# Mutating a nanobody against a DUF3006 protein

A lysine, with its long chain and positively charged tip, sits at the end of a short strand near the N-terminus of the target, a DUF3006 domain-containing protein from Eubacteriales. The binder is a 125-residue nanobody, numbered sequentially rather than by an antibody scheme.

Target sequence: MEVIKDCQSHVVCFVDAKTGLLESKYKKQITRMVIPIGSEITIIRDETQTVIKRISESAFEVLSSLAAA

Starting nanobody: QVQLVESGGGSVQAGGSLRLSCAASGYTSSIRAMGWFRQAPGKEREGVAALNTRNNIIYYADSVKGRFTVSLDNAKNTVYLQMNSLKPEDTALYYCAATSRRGIAGLSVSDYKYWGQGTQVTVSA

Structure prediction before any mutation:
């Protein structure tokens, strides 16, 4: 699995592009899901918002910005 | 050591397109990510787009969403930036960057160890 960072270089999740598996950890909770091709998830943390989109069987696309207020 | 050489910069009118290329040489088998950064006069260098070479995790700055596409030709160790719908705000010196560190490359300048000399992109209104 590969690390995904936000625009402040903080880890937001782990992904596997071949399977579409996404793993996110928060306060000892672990969330796992499989992201369909063409679908996206947004992870919002205190200061950042990160959109993670599965674009193919081999690739994820990441957009991260400072969170709105 | 890794050396990076950018090409493809130039002048274009707003709405136009350019394609940047960055060829890597040296110990290229160690490269884990490649990307593009830009610096406008009086501003800090900022991340534009980057690609993890092993698993195709692709990062884009929000300001270029839907207009720029980063891609990689592994056989040539060359990363490309296709820039469409260019705006005057895209005017900057564009740098190619690379790193050999595992699984950590996003759009932060500190993620990248190797840097090219830059290629100028100028977009006229």
């Amino acid at each position: 699995m590969e690390v995904i960072k936000d625009c402040q270089s903080h880890v937001v999740c782990f992904v596997d592009a071949k399977t579409g598996l996404l793993e996110s950890k928060y306060k000892k909770q672990i969330t796992r899901m499989v992201i369909p091709i063409g679908s996206e998830i947004t992870i919002i943390r205190d200061e950042t918002q990160t959109v993670i989109k599965r674009i193919s069987e081999s690739a994820f696309e990441v957009l991260s910005s400072l969170a709105a207020a | 050591q890794v050396q990076l050489v950018e090409s493809g910069g130039g002048s274009v009118q707003a709405g136009g397109s350019l394609r940047l290329s960055c060829a890597a040489s040296g110990y290229t088998s160690s490269i884990r990510a490649m990307g593009w950064f830009r610096q406008a006069p009086g501003k800090e260098r900022e991340g534009v787009a980057a690609l993890n070479t092993r698993n195709n995790i692709i990062y884009y700055a929000d300001s270029v969403k839907g207009r720029f596409t980063v891609s990689l030709d592994n056989a040539k160790n060359t990363v490309y930036l296709q820039m469409n719908s260019l705006k005057p705000e895209d005017t900057a010196l564009y740098y190619c960057a690379a790193t050999s560190r595992r699984g950590i490359a996003g759009l932060s300048v500190s993620d990248y160890k190797y840097w090219g000399q830059g290629t100028q992109v100028t977009v006229s209104a």

Every structure here is computed, and every verdict on binding is a prediction drawn from a modelled interface, not a measurement. Each candidate is built from and compared with the reference, the best design so far. The first reference is the starting nanobody, which has no reliable placement on the target.

## Y59R and G103A

Should we expect Y59R with G103A to boost binding? No, expect a decline. The nanobody trades an aromatic ring for a positive charge in CDR2 and gains a methyl group in CDR3. Neither design docks convincingly, so contacts cannot explain the difference.

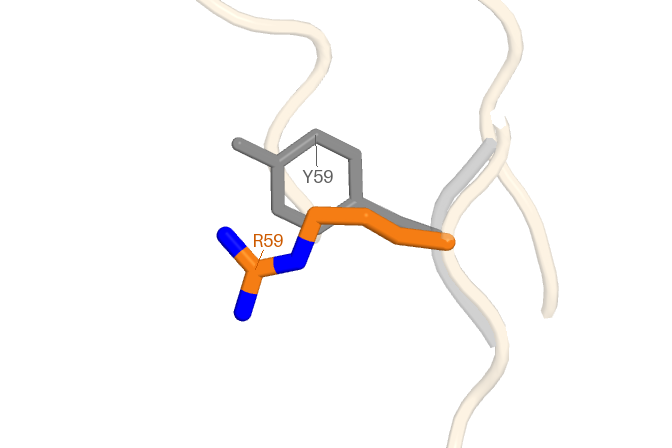
Y59R, with the old binder laid onto the new pose and no target residue near enough to draw; close-ups show old side chains in gray, new ones in orange and target residues in blue. Only one of the repeated predictions is pictured each time, with dashes for its possible hydrogen bonds; only those that persist from model to model count as bonds in the text.

## R32Y and D111A

What do R32Y and D111A mean for binding? Reduced binding is predicted. The pair removes a positive charge from CDR1 and a negative one from CDR3. The pose remains uncertain, and neither mutation can be singled out.

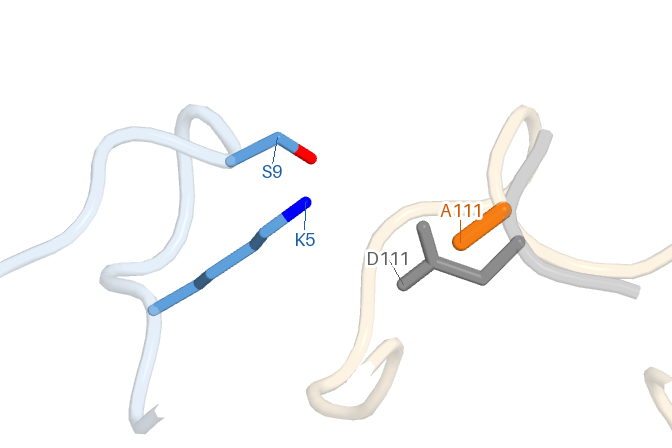
D111A beside target K5 and S9.

## N56Q

Is the N56Q candidate worse at binding than the reference? No, they are predicted to be comparable. This CDR2 mutation keeps the amide and lengthens its stalk by a carbon, with no dependable pose before or after.

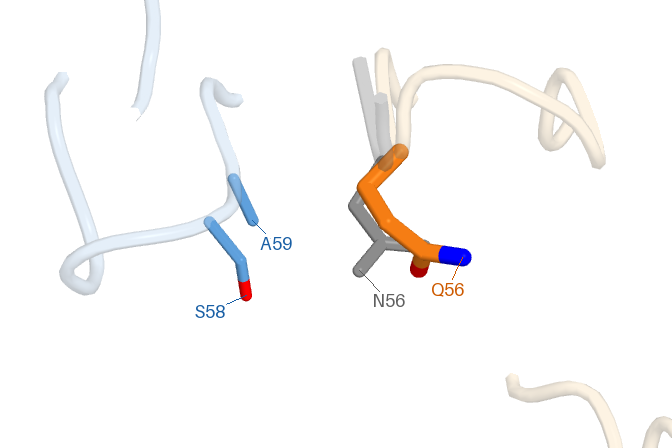
N56Q beside target S58 and A59.

## I104L and D111S

Are I104L and D111S likely to improve binding? No, a decline is predicted. In CDR3, a hydrophobic side chain changes its branching and an acid becomes a small alcohol. No trustworthy interface emerges to show why this does worse.

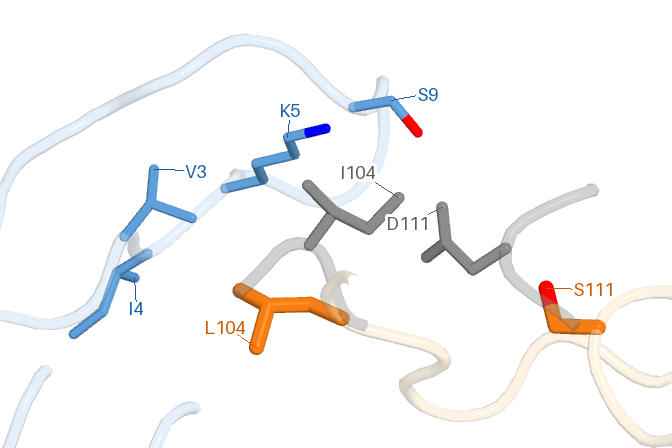
I104L and D111S with target V3, I4, K5 and S9.

## G103A

How does G103A alone affect binding? Predicted binding falls. Alanine restricts the CDR3 backbone more than glycine does, but without a settled pose the cause stays open.

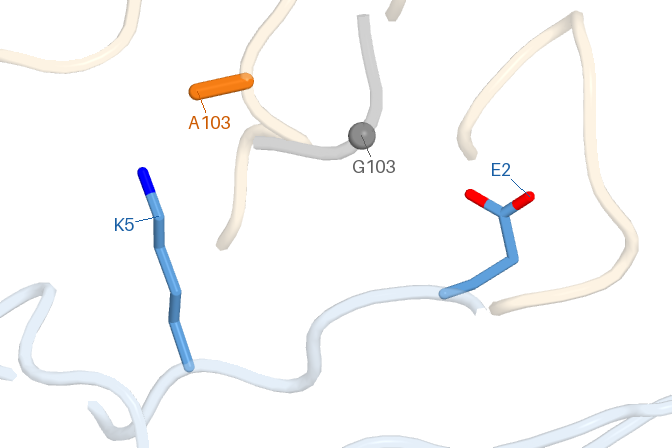
G103A near target E2 and K5.

## S108Y

Does the S108Y candidate bind less well than the reference? Yes, it is predicted to be worse. A bulky ring replaces a small CDR3 side chain, and the nanobody still finds no convincing position. The starting design remains the reference.

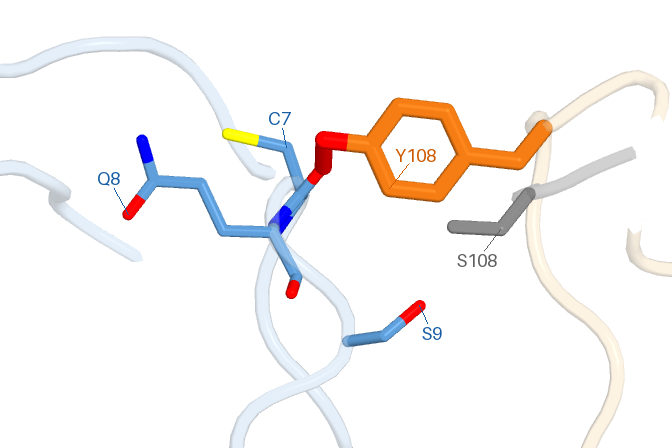
S108Y near target C7, Q8 and S9.

## N55H and D111E

Should we expect N55H with D111E to boost binding? Yes, a boost is likely, and this candidate becomes the reference. A well-defined pose now appears. In CDR3, E111 forms a salt bridge with target K5 and rests against target S9, while H55 in CDR2 only grazes target S58 and A59.

Glutamate carries the same charge as aspartate but reaches farther, which may let it meet the lysine. That is an inference, since the mutations arrive together.

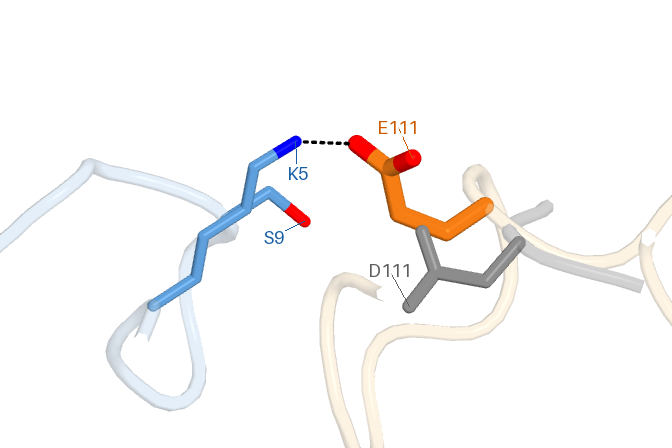
D111E with target K5 and S9.

## I104V and S108D

What is the binding consequence of I104V with S108D? Essentially unaltered binding is predicted, so the reference stays. In CDR3, valine brushes target V3 and K5 as lightly as isoleucine does, and aspartate keeps serine's hydrogen bond to target S9. The similar contacts fit the similar outcome.

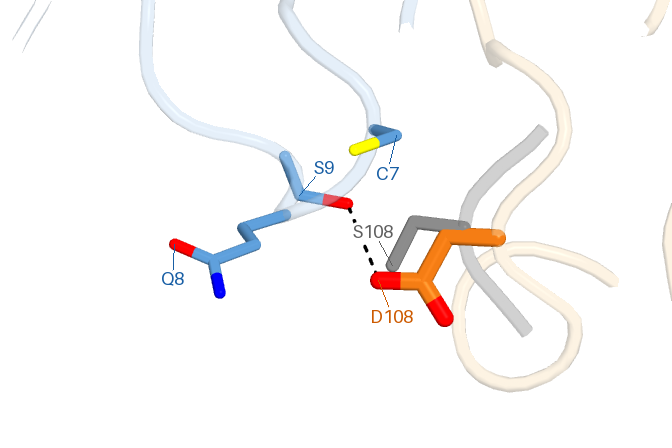
S108D beside target C7, Q8 and S9.

## N56M and E111Q

Is the candidate with N56M and E111Q a poorer binder than the reference? Yes, it is predicted to be far worse. In the reference, nanobody N56 packs against and hydrogen-bonds to target E2, while its backbone pairs with target F60. Methionine lacks that polar side chain, and glutamine lacks the charge for E111's salt bridge to target K5. Either loss could explain why the pose becomes unreliable.

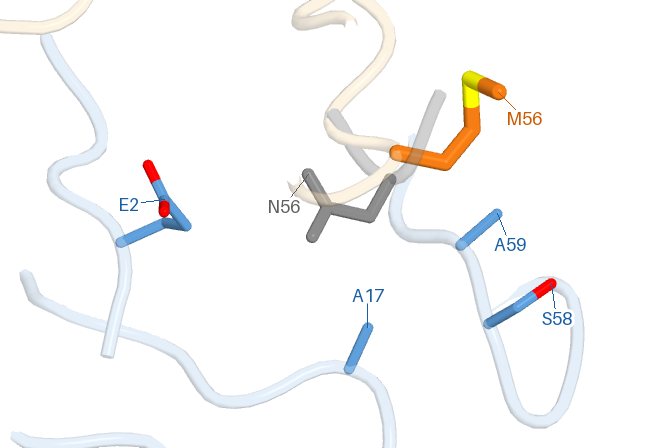
N56M among target E2, A17, S58 and A59.

## I58L and S108K

Can we expect stronger binding from I58L with S108K? Yes, a gain is predicted, and both pass into the new reference. L58 in CDR2 keeps the backbone hydrogen bonds to target F60 and V62, the kind that join neighbouring strands. K108 keeps the hydrogen bond to target S9.

Elsewhere, framework K65 gains a salt bridge to target E61 but leaves target L63. Nanobody Y60 loses its backbone bond to target V62, and E111 its packing on target S9. The new salt bridge may help, but this mixed exchange credits neither mutation clearly.

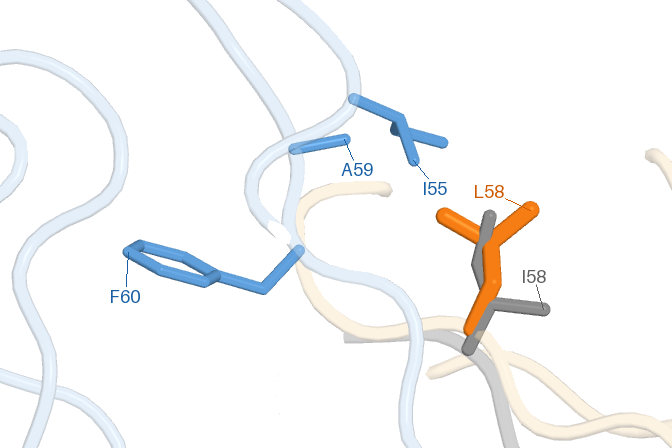
I58L beside target I55, A59 and F60.

## I57S and L58N

What happens to binding with I57S and L58N? It is predicted to drop sharply. In the reference, nanobody I57 lies against target E2 and I4, and L58 pairs with the target strand. With both made polar, no reliable pose survives. Serine and asparagine still have backbones able to pair, so the loss of hydrophobic side chains that support the strand is a plausible cause.

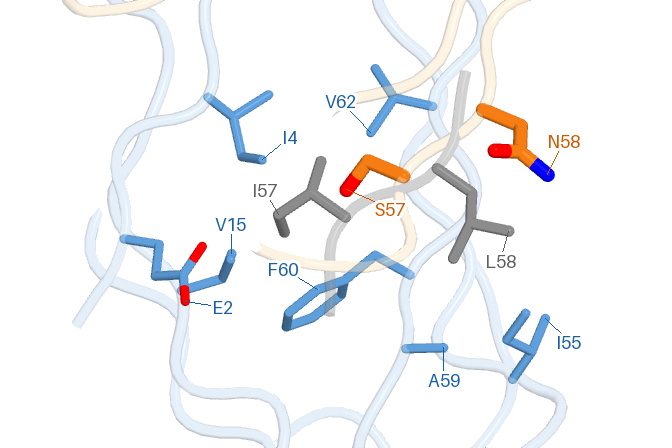
I57S and L58N with target E2, I4, V15, I55, A59, F60 and V62.

## N56T and G103L

Does the candidate with N56T and G103L fall short of the reference? Yes, its predicted binding is far worse. The reference has nanobody N56 bonded to target E2 and F60, and the backbone of G103 bonded to target K5, but the candidate has no dependable placement. Threonine may not reach the glutamate, or leucine may crowd CDR3; the pair cannot tell us which.

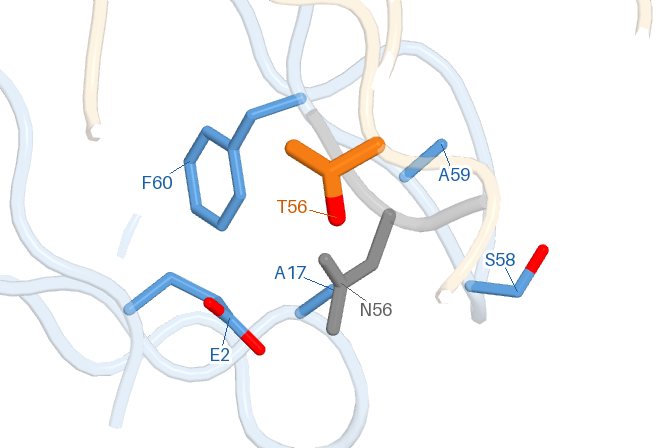
N56T, laid onto the earlier design's pose, with target E2, A17, S58, A59 and F60.

## L58H and G103S

Should L58H with G103S boost binding? No, expect a decline. H58 retains the backbone pairing with target F60 and V62. S103 packs against target V3 and hydrogen-bonds to target K5, which glycine bonds through its backbone. Nanobody Y60 and K65 regain their contacts with target V62 and L63, while K108 loses its bond to target S9. These contacts do not readily explain the decline.

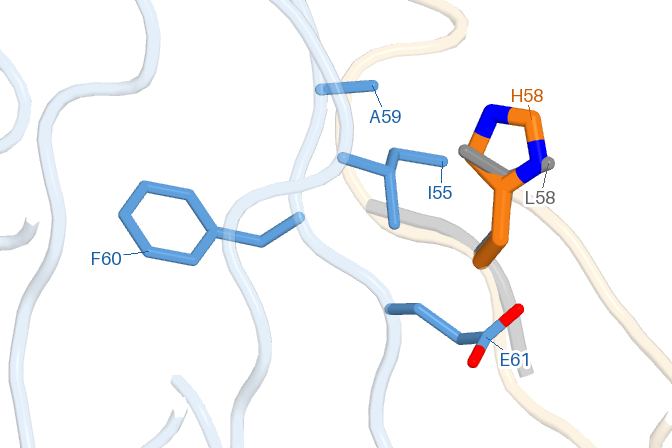
L58H beside target I55, A59, F60 and E61.

## G103S

What does G103S do to binding on its own? Enhanced binding is predicted, and it joins the reference. The glycine's backbone bond to target K5 gives way to serine packing against target V3. Added size cannot be the whole reason, since alanine does worse, albeit in the undocked starting design; the hydroxyl may matter.

This result also isolates L58H as the liability in the previous candidate, perhaps because a polar ring suits the neighbourhood of target I55 and F60 poorly.

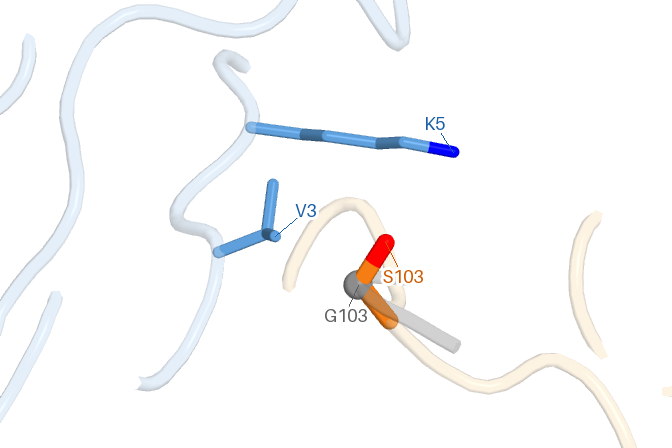
G103S with target V3 and K5.

## R54N and N56H

Is the candidate with R54N and N56H worse at binding than the reference? No, it is predicted to be better, and it becomes the reference. In CDR2, position 54 exchanges a salt bridge with target E2 for a hydrogen bond. H56 preserves asparagine's contacts with target E2 and F60 and adds packing on target A17. Nanobody Y60 recovers its backbone bond to target V62, although I57 lifts away from target E2 and I4.

Histidine offers both hydrogen bonding and a flat packing surface, which may suit this spot, though its share of the gain is unknown.

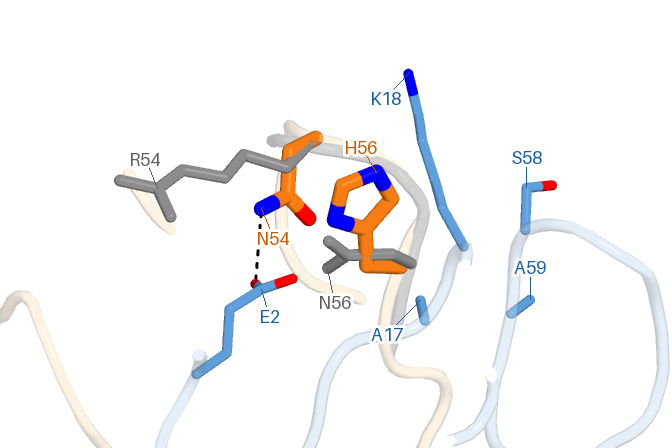
R54N and N56H with target E2, A17, K18, S58 and A59.

## Y59S and E111G

Are Y59S and E111G likely to strengthen binding? No, expect a steep decline. In the reference, nanobody Y59 packs against target V62 and E111 hydrogen-bonds to target S9. Cutting both side chains back removes support from CDR2 and CDR3 at once, which probably explains why no convincing pose remains.

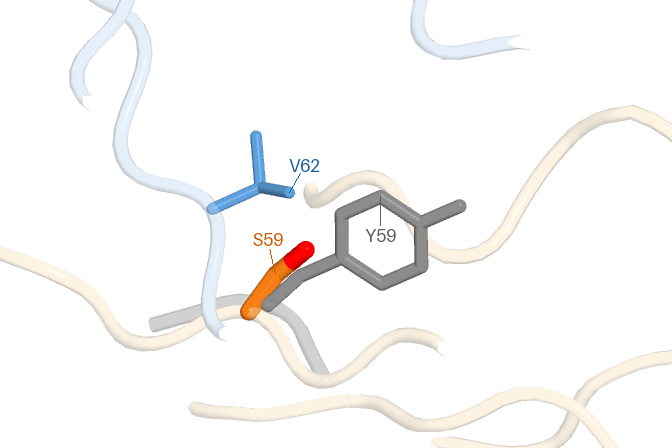
Y59S beside target V62.

## Y59M

What is the consequence of Y59M for binding? Greatly reduced binding is predicted. Methionine still packs against target V62. Nanobody N52 gains a hydrogen bond to target E2, I57 returns to target I4, and K108 trades its bond to target S9 for packing on target C7.

Nothing in these contacts accounts for so large a fall. Because the mutation stands alone, it suggests that tyrosine's rigid ring or hydroxyl supplies something a flexible hydrophobic chain cannot.

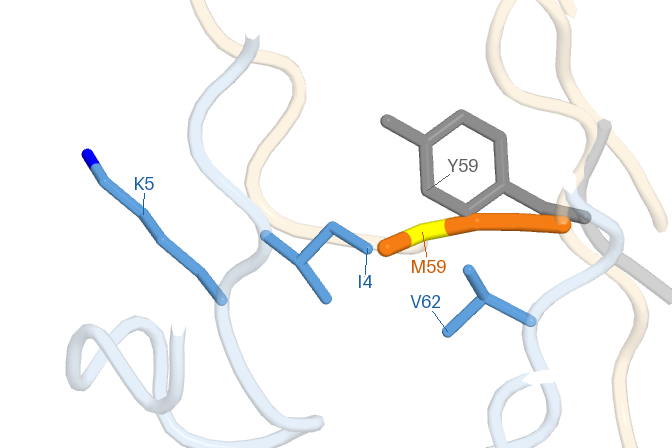
Y59M with target I4, K5 and V62.

## L58I and I104G

Does the candidate with L58I and I104G bind less well than the reference? No, it is predicted to bind better, and both mutations are kept. Position 58 returns to isoleucine, giving up packing on target I55 but preserving the backbone pairing with target F60 and V62. Where I104 only skims target K5, G104 bonds to it through the backbone.

Nanobody Y59 also gains a hydrogen bond to the backbone of target K5, I57 packs on target I4 and H56 on target S58, while K108 loses its bond to target S9. Removing a side chain may let CDR3 settle closer to the lysine, though neither mutation is tested alone.

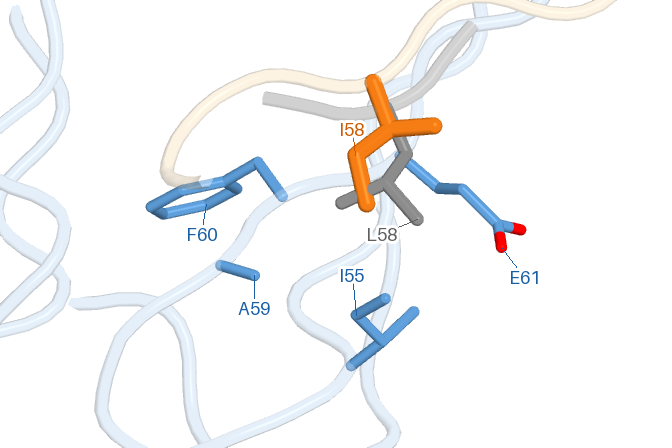
L58I beside target I55, A59, F60 and E61.

## The resulting design

This last candidate is the best overall, with a confidently modelled interface and predicted binding far better than the start. It carries R54N, N55H, N56H, G103S, I104G, S108K and D111E.

Final nanobody: QVQLVESGGGSVQAGGSLRLSCAASGYTSSIRAMGWFRQAPGKEREGVAALNTNHHIIYYADSVKGRFTVSLDNAKNTVYLQMNSLKPEDTALYYCAATSRRSGAGLKVSEYKYWGQGTQVTVSA

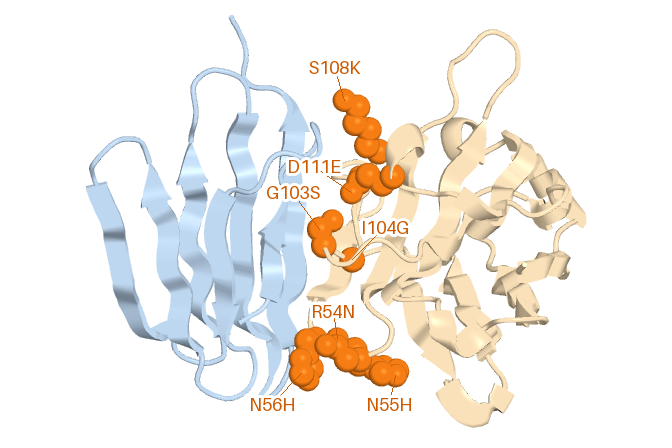
The final complex, with the target in pale blue, the binder in pale orange and side chains that differ from the start as orange spheres.

## What this target wants from a binder

The predictions favor a binder that surrounds target K5 with polar partners. CDR3 supplies a salt bridge from E111, a hydrogen bond from S103, and backbone bonds from G104 and A105. Glutamate at 111 and small residues at 103 and 104 fit this arrangement. Beside it, E111 bonds to target S9 and K108 packs against target Q8 and S9.

They also favor pairing with the target strand at F60 and V62, through the backbones of nanobody H56, I58 and Y60. Position 58 does best with isoleucine or leucine, position 57 offers a hydrophobic side chain to target I4, and tyrosine at 59 links target V62 to the backbone of target K5. At the edges, nanobody N54 and H56 give hydrogen bonds to target E2, while framework Y60 and K65 pack against target E61 and L63.

The clearest changes to avoid in the binder are replacing Y59 and putting histidine at 58. The predictions also disfavor removing the acid at 111, making 57 and 58 polar, and placing methionine or threonine at 56 or leucine at 103, although those warnings come from paired mutations.